# Side-chain changes in a nanobody against a gamma-butyrobetaine hydroxylase-like domain

The target is a gamma-butyrobetaine hydroxylase-like N-terminal domain-containing protein from Verrucomicrobiota.

Target sequence: MQTPVNIQIIGNEVAIAWDDGAETYFRSEDLRAASPSAENVGERDILGQRHGGDDRTRFPGVTVTGWERVGGYALRFDFSDGHRTGIYSFEYLRQLAARLRA

Starting nanobody, numbered sequentially along the chain: QLQLVESGGGLVQPGGSLRLSCEASGFTSSNYWMYWYRQAPGKQRELVAFILSSGRALYADSVKGRFTISRDNAKNTVYLQMNSLRPEDTAIYYCAKDRPGGILGLLYWGKGTPVTVSS

A model of the two together, with the target as the first chain:
């Protein structure tokens, strides 16, 4: 499991350096759209109906305003729209960076 | 011994240009993220630009299109080319180095170089 050795927010981007020498960067809007929290993705009842969540797929103008390490395995980001409940595992961030470049 | 020495600051008219230099010693700057911050009187220090080890540059929205961070590895030096300067760019500009393996968010700071944009 790779871990961050540096993280920086600037403008609408977030850059992360990893202990294996990799460097990844994300647009804040892409991080927000990919937030794994139930506030973003919702929950489904036994009938399959989604409750809560956020139906938007684009978040123009949203920026990351802060970050926090969660345990030894994840980051949580604060967003300018008030969303702060997504916990992004280091593995998820690496996978997300790869998918967004593909 | 680690050292960061900024130079190139001064007084310039609005619309003018300056190039700041940050000469690093005691380490190879291309192995690290290198930063330019600025601090206007009475304000908190703010990140202006930084350059990844890969050479990718990232900028604050307020300076995009006007400022360019670059490095010359042969001179172990990082530059900030500042064009189309405005009075709100008036600040002390600081070079900084990341601390790999240390606490996230820690930086090693230069002494700063003052820039005044005034007619």
């Amino acid at each position: 499991m790779q871990t961050p050795v540096n993280i920086q927010i600037i403008g609408n981007e977030v850059a992360i350096a990893w202990d294996d020498g990799a460097e990844t960067y994300f647009r804040s809007e892409d991080l927000r759209a990919a937030s794994p929290s139930a506030e973003n993705v919702g929950e489904r009842d036994i009938l399959g109906q989604r409750h809560g969540g956020d139906d938007r797929t684009r978040f123009p103008g949203v920026t990351v305003t802060g970050w926090e390490r969660v345990g030894g395995y994840a980051l949580r980001f604060d967003f300018s729209d008030g969303h702060r409940t997504g916990i992004y595992s280091f593995e998820y961030l690496r996978q997300l960076a790869a998918r967004l470049r593909a | 011994q680690l050292q960061l020495v900024e130079s190139g600051g001064g007084l310039v008219q609005p619309g003018g240009s300056l190039r700041l230099s940050c000469e690093a010693s005691g380490f190879t700057s291309s192995n690290y993220w290198m930063y330019w911050y600025r601090q206007a009187p009475g304000k908190q220090r703010e990140l202006v630009a930084f350059i990844l080890s890969s050479g990718r540059a990232l900028y604050a929205d307020s300076v995009k299109g006007r400022f360019t961070i670059s490095r010359d590895n042969a001179k172990n030096t990082v530059y900030l080319q500042m064009n189309s300067l405005r009075p709100e760019d008036t600040a002390i500009y600081y070079c900084a180095k990341d601390r790999p393996g240390g606490i996230l968010g820690l930086l090693y700071w230069g002494k700063g170089t003052p820039v005044t944009v005034s007619s």

All structures and effects on binding described here are computed predictions, not measurements.

## Step 1: F50D, L58N and L104S

If F50D, L58N and L104S were made in the starting nanobody, binding would probably be severely compromised. In the binder's CDR2, Phe50 rests against target Gln8, Ile10 and Ala15, and Leu58 against target Ile10 and Glu13. Its CDR3 residue Leu104 covers target Val5, Asn6 and Trp67.

With smaller, polar groups at all three positions, no reliable complex emerges, plausibly because so much nonpolar surface is gone. The starting design remains the parent sequence, on which the next changes are made.

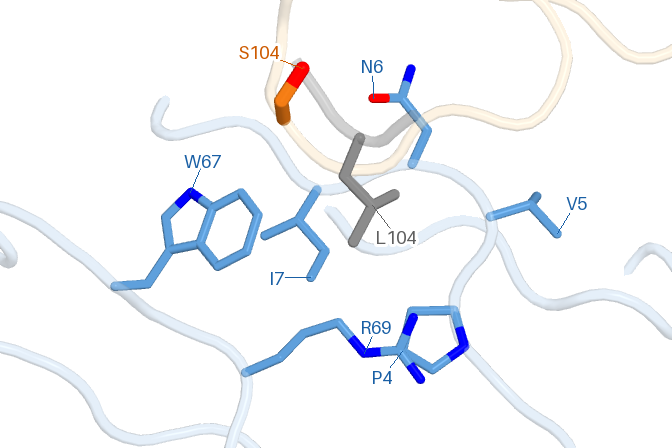
L104S near target Val5, Asn6 and Trp67, with the old side chain in gray, the new one in orange and target residues in blue. In every panel, a dashed line is a polar contact in that particular model; only those that persist from model to model count as bonds in the text.

## Step 2: M34D, S53A and L104I

Once M34D, S53A and L104I are introduced, the predicted interaction strengthens greatly. Binder Ile104 keeps the leucine's partners and adds target Ile7, suggesting that its branching suits this largely nonpolar patch. In CDR2, Ala53 gives up the serine's side-chain hydrogen bond to target Glu23 but keeps the backbone one. CDR1 position 34 makes no lasting contact before or after.

The gain comes despite a lost salt bridge between binder Arg56 and target Glu13, and cannot be assigned to one change. All three enter the parent sequence.

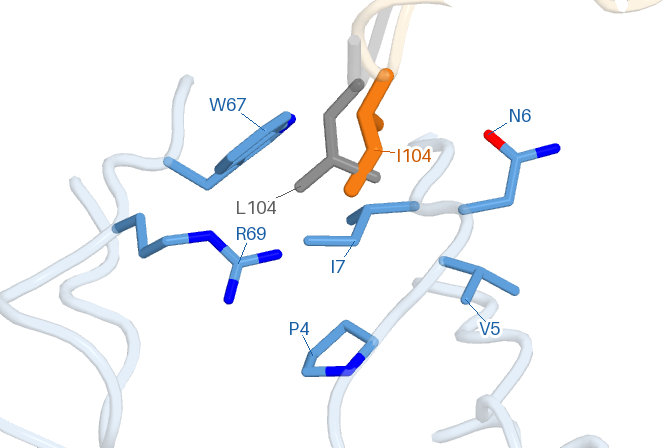
L104I beside target Val5, Asn6, Ile7 and Trp67.

## Step 3: Y35T, L58H and Y59N

In terms of predicted binding, the combination of Y35T, L58H and Y59N is a long way backward from the parent sequence. Binder Tyr35, in CDR1, hydrogen-bonds to target Asn6 and leans on Gln8. Binder Leu58 meets target Ile10, which the binder's Tyr59 only grazes.

The variant has no dependable placement and is dropped. Threonine may be too short to replace the tyrosine, and histidine may be too polar for an isoleucine partner.

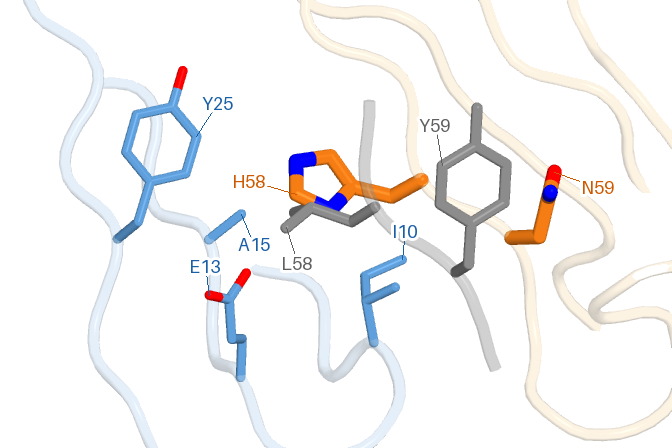
L58H and Y59N near target Ile10, Glu13 and Tyr25.

## Step 4: F50L and L58W

Engineered into the parent sequence, F50L and L58W are expected to loosen binding sharply. One removes the binder's ring from target Gln8, Ile10 and Ala15, while the other puts a bulky indole beside that same Ile10.

Both replacements are hydrophobic, yet the binder's position becomes uncertain, which suggests that shape matters here as well. Neither is kept.

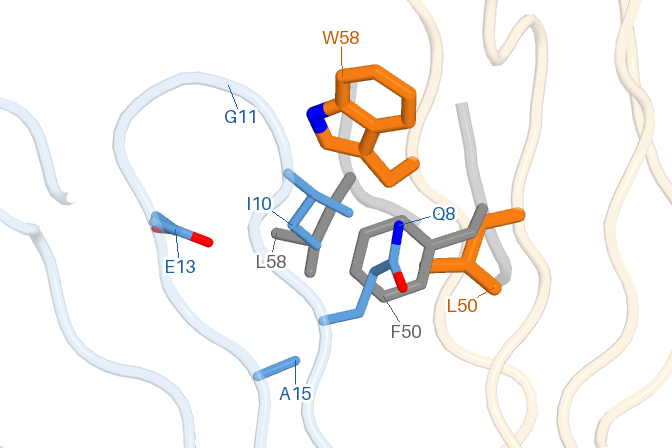
F50L and L58W with target Gln8, Ile10, Glu13 and Ala15.

## Step 5: Y35R and Y59W

For Y35R and Y59W against this target, the prediction is unfavorable. Binder Arg35 still lies against target Gln8 and now hydrogen-bonds to it, but the tyrosine's bond to target Asn6 disappears. Binder Trp59 merely brushes target Ile10, as the tyrosine does, and framework Ala60 loses its contact with that residue.

The new hydrogen bond apparently does not repay these losses, and the parent sequence stands.

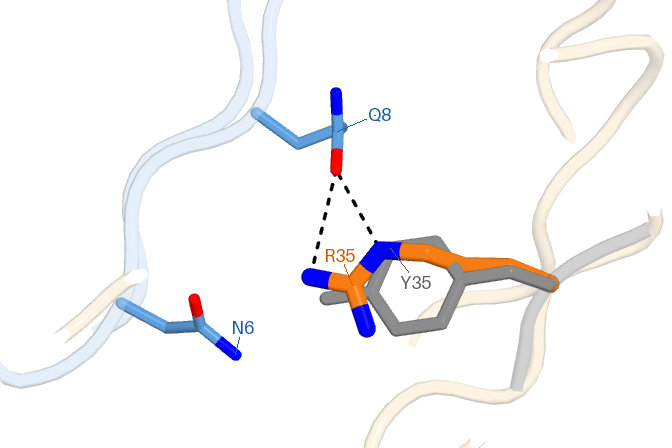
Y35R beside target Asn6 and Gln8.

## Step 6: R56V and L58F

If R56V and L58F were made, binding would probably be improved. In CDR2, Val56 stays against target Tyr25, though without the arginine's hydrogen bond. Binder Phe58 meets target Glu13 and Tyr25, whereas the leucine meets target Ile10. Binder Leu52 now reaches Tyr25 as well.

The target's tyrosine thus gains a nonpolar enclosure, a likely source of the benefit. Both changes join the parent sequence.

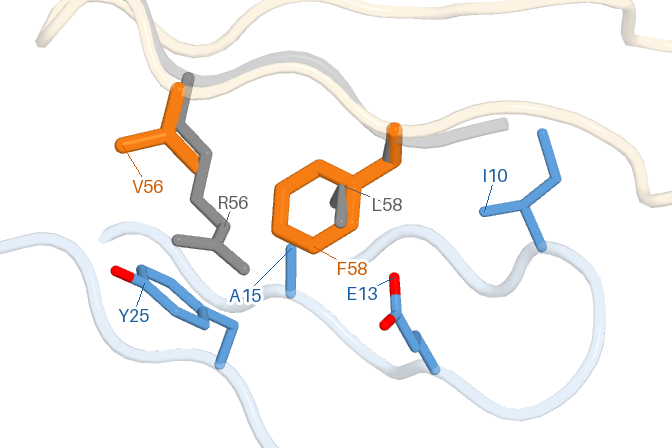
L58F and R56V near target Ile10, Glu13 and Tyr25.

## Step 7: Y35D, S54G and F58L

Once Y35D, S54G and F58L are introduced, the modelled interaction weakens drastically. The changes remove the tyrosine that bonds to target Asn6, the CDR2 hydroxyl that bonds to target Glu23, and the ring lying on target Glu13 and Tyr25.

No trustworthy arrangement remains to show which loss matters most, and the variant is set aside.

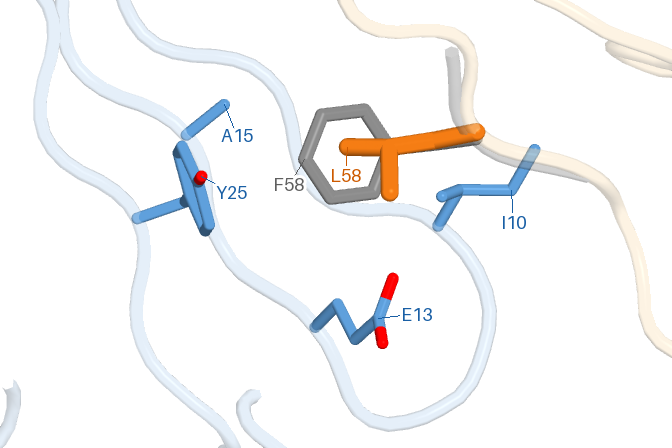
F58L overlaid on the parent's pose, near target Glu13 and Tyr25.

## Step 8: S54K, V56Y and I104V

In terms of computed binding, S54K, V56Y and I104V together are a major setback. Binder Lys54 touches target Glu23 and keeps the backbone hydrogen bond, but loses the serine's side-chain bond and forms no salt bridge. Binder Tyr56 contacts target Tyr25 just as valine does.

Binder Val104, one carbon smaller than isoleucine, holds target Asn6 and Trp67 but lets go of Val5 and Ile7. The missing hydroxyl and the thinner packing may both contribute, and the parent sequence is retained.

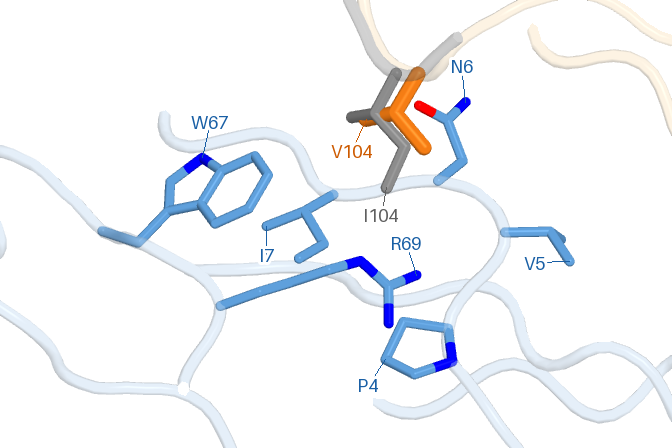
I104V with target Val5, Asn6, Ile7 and Trp67.

## Step 9: Y35F, L52I and G105Q

Built into the parent sequence, Y35F, L52I and G105Q loosen predicted binding. Binder Phe35 stays on target Gln8 but has no hydroxyl for Asn6. Binder Ile52 keeps target Glu23 and loses Tyr25.

In CDR3, Gln105 hydrogen-bonds to target Asn6, which the glycine hardly reaches, but neighboring Ile104 withdraws from target Val5, Asn6 and Ile7. Binder Phe58 gains target Ile10 and Ala15. The new contacts seem worth less than those lost, and none of the changes is kept.

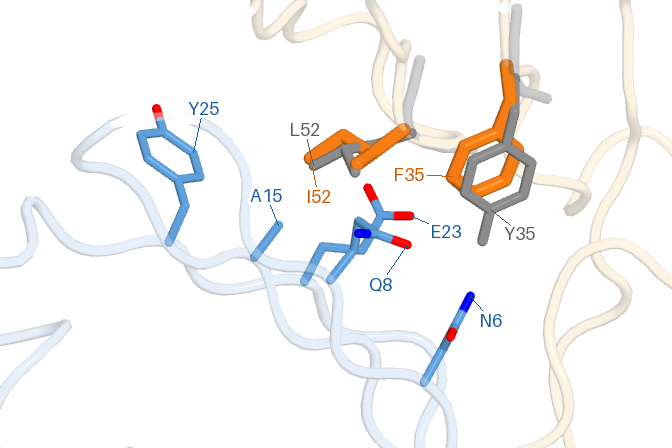
L52I and Y35F near target Asn6, Gln8, Glu23 and Tyr25.

## Step 10: W33A and L52D

For W33A and L52D, the forecast is strongly unfavorable. The binder's Trp33, in CDR1, spreads across target Asn6, Gln8, Ala15, Ile16 and Ala17 and hydrogen-bonds to Glu23. Alanine can supply neither that area nor that bond.

Binder Asp52 replaces a leucine lying on target Glu23 and Tyr25, and probably repels the glutamate. The variant finds no well-defined position and is discarded.

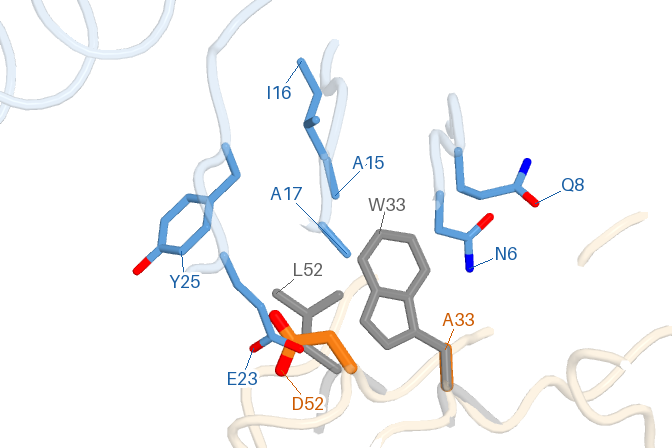
W33A and L52D superimposed on the parent's pose, with target Gln8, Ala15, Glu23 and Tyr25.

## Step 11: W33V, S54D and V56D

If W33V, S54D and V56D were made, binding would probably be badly compromised. The binder again loses its broad indole, while carboxylates replace the serine bonded to target Glu23 and the valine on target Tyr25.

Acidic groups are likely poor partners for a surface that already bears Glu13 and Glu23, although the modelled complex is too uncertain to confirm this. The parent sequence is unchanged.

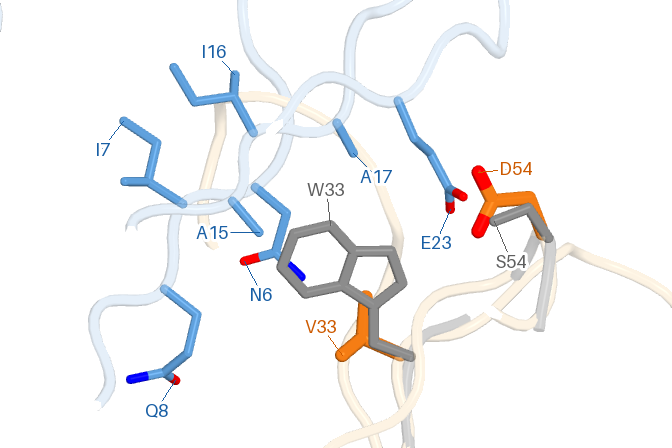
W33V and S54D laid onto the parent's pose, near target Asn6, Gln8, Ala15 and Glu23.

## Step 12: V56F, F58Y and Y59V

Once V56F, F58Y and Y59V are introduced, the interaction is expected to weaken greatly. In the parent sequence, Val56 and Phe58 share target Tyr25, while the binder's Tyr59 only skims target Ile10.

An extra ring and hydroxyl might crowd the target's tyrosine, or valine at binder position 59 might unsettle CDR2. Without a reliable complex the cause stays open, and the changes are dropped.

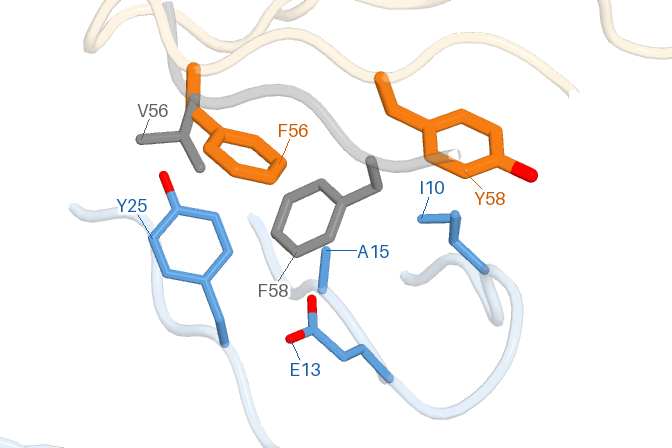
F58Y and V56F near target Glu13 and Tyr25.

## Step 13: L52Y, A53Y and I104Y

In terms of predicted binding, L52Y, A53Y and I104Y leave the design far behind the parent sequence. Binder Tyr52 keeps target Glu23, trades Tyr25 for Ala15 and Thr24, and hydrogen-bonds to that threonine's backbone. Binder Tyr53 retains the backbone bond to target Glu23. Binder Tyr104 loses target Ile7 but touches and hydrogen-bonds to Arg69.

Elsewhere, binder Phe58 gains target Ile10 and framework Leu47 loses target Gln8. With so many gains, the contacts do not readily explain the size of the fall. None of the tyrosines is adopted.

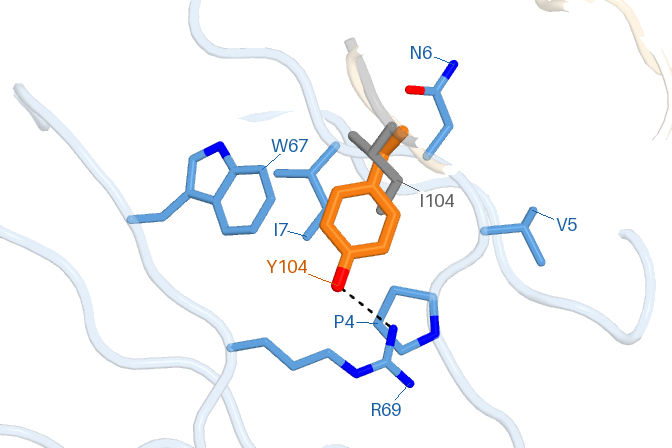
I104Y among target Val5, Ile7, Trp67 and Arg69.

## Step 14: D98S and L106A

Engineered into the parent sequence, D98S and L106A roughly preserve predicted binding. In CDR3, Asp98 hydrogen-bonds to target Asn6, whereas serine scarcely reaches it. Binder position 106 has no consistent partner as either leucine or alanine.

The aspartate's bond therefore appears dispensable. With no clear gain, the parent sequence stays as it is.

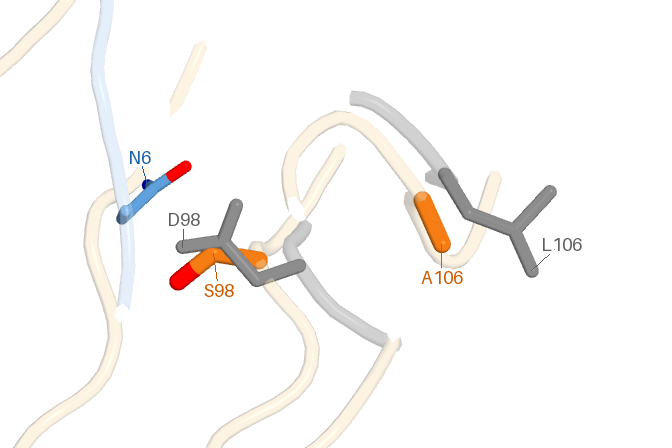
D98S and L106A with target Asn6.

## Step 15: F50Y and S54K

For F50Y and S54K, the computed effect is highly unfavorable. Binder Tyr50 keeps target Gln8, Ile10 and Ala15 and adds a hydrogen bond to the Gln8 backbone. Binder Lys54 again lacks the serine's side-chain bond to target Glu23, and binder Leu52 shifts from target Tyr25 to Ala15.

Both variants carrying S54K fare poorly, which casts suspicion on the lysine without isolating it. Neither change is carried forward.

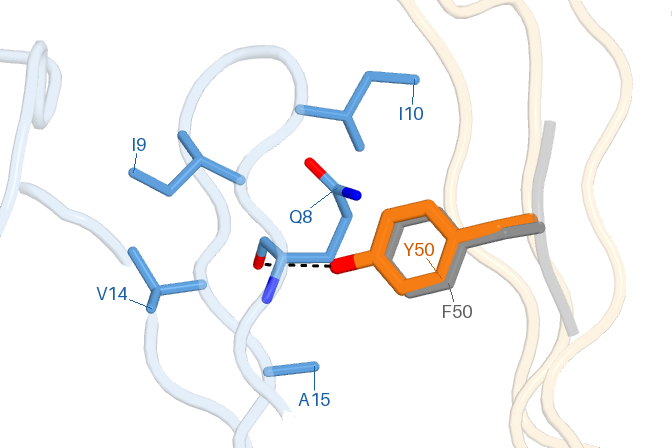
F50Y beside target Gln8, Ile10 and Ala15.

## Step 16: L52H, S54N and V56E

If L52H, S54N and V56E were made, binding would probably suffer heavily. Binder Leu52 and Val56 supply nonpolar contact to target Tyr25, and binder Ser54 offers its hydroxyl to target Glu23.

The replacements make the tyrosine's surroundings more polar and bring negative charge toward the target's glutamates, which may be why no convincing complex forms. The parent sequence is kept.

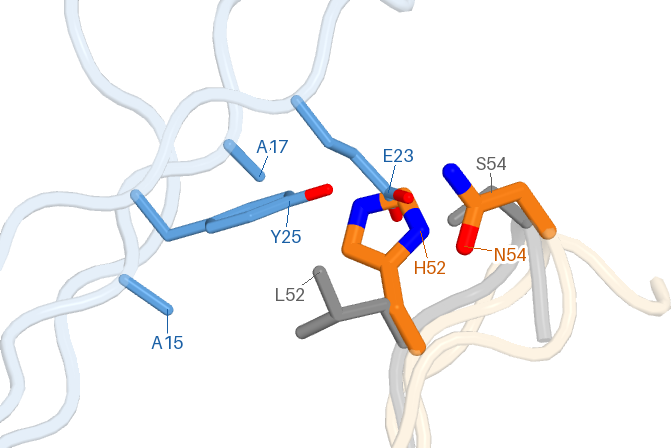
L52H and S54N overlaid on the parent's pose, near target Glu23 and Tyr25.

## Step 17: W33L and I104L

Once W33L and I104L are introduced, the predicted interaction weakens steeply. The binder can no longer be placed with confidence, and the pair is discarded.

Leucine at binder position 104 sits on target Val5, Asn6 and Trp67 in the starting design, so W33L is the likelier cause. Leucine can neither span the target's strands as the indole does nor hydrogen-bond to target Glu23.

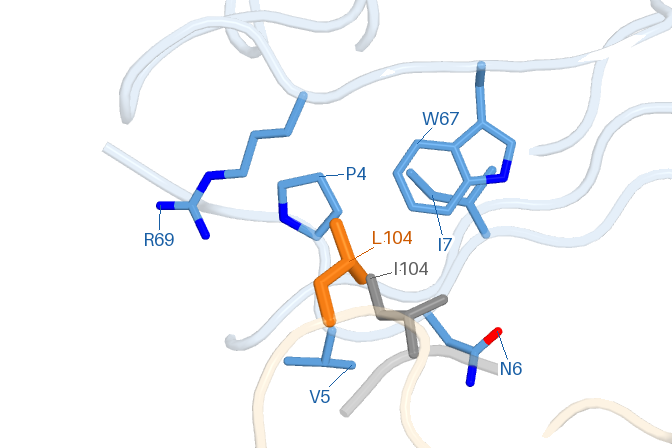
I104L near target Val5, Asn6, Ile7 and Trp67.

## Step 18: T28I and V56R

In terms of predicted binding, T28I with V56R is neither a clear gain nor a clear loss. CDR1 position 28 has no steady partner in either form. Binder Arg56 lies on target Tyr25 as valine does, and recovers both the hydrogen bond to it and the salt bridge with target Glu13. Binder Phe58 adds target Ala15.

The polar bonds may only offset the cost of stripping water from arginine. The result also hints that L58F supplies most of the gain in step 6. Neither change is adopted.

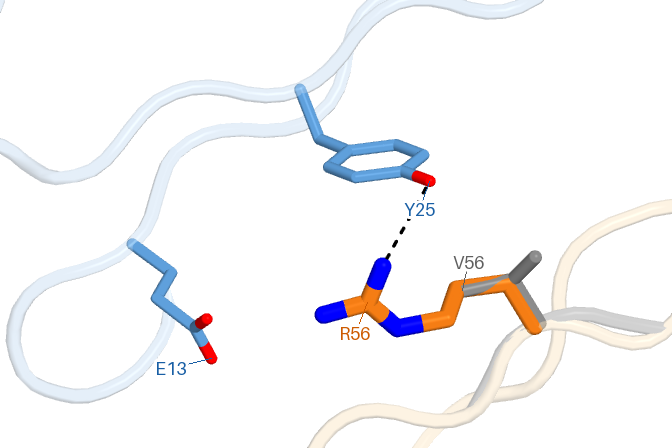
V56R beside target Glu13 and Tyr25.

## The resulting design

The best design is that of step 6, carrying M34D, S53A, R56V, L58F and L104I. Its interface is confidently modelled, and its predicted binding is far better than that of the starting nanobody.

Final sequence: QLQLVESGGGLVQPGGSLRLSCEASGFTSSNYWDYWYRQAPGKQRELVAFILASGVAFYADSVKGRFTISRDNAKNTVYLQMNSLRPEDTAIYYCAKDRPGGIIGLLYWGKGTPVTVSS

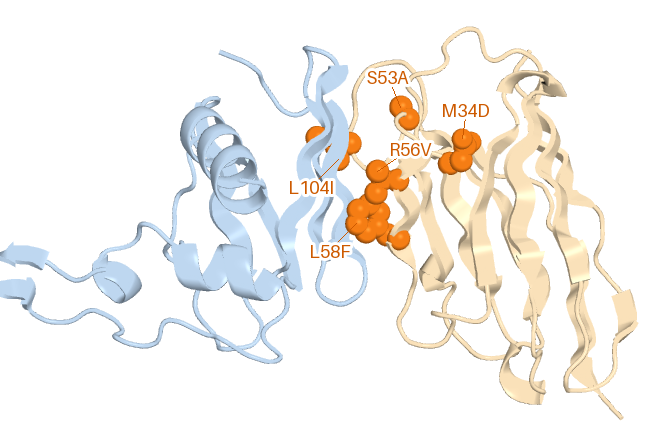
The whole final complex, with the target in pale blue, the binder in pale orange and side chains that differ from the start as orange spheres.

## What this target wants from a binder

The predictions favor aromatic side chains across the target's strands: Trp33 over target Ala15 to Ala17, Phe50 with Leu47 on target Gln8 and Ile10, and Tyr35 bonding to target Asn6. Target Glu23 is best served by the binder's Trp33, its backbone at positions 53 and 54, and the small hydroxyl side chain of its Ser54.

They also favor two closely fitted nonpolar patches. Binder Leu52 and Phe58 flank target Tyr25, with either valine or arginine at binder position 56. Binder Ile104 covers target Val5, Asn6, Ile7 and Trp67. The side-chain hydrogen bonds from binder positions 53 and 98 and the salt bridge to target Glu13 appear optional.

The predictions disfavor designs that shrink Trp33, replace Tyr35, Phe50 or Ser54, put acidic groups on the contact face of CDR2, or load the nonpolar patches with larger rings. Because every step combines changes, these preferences for individual positions remain inferences.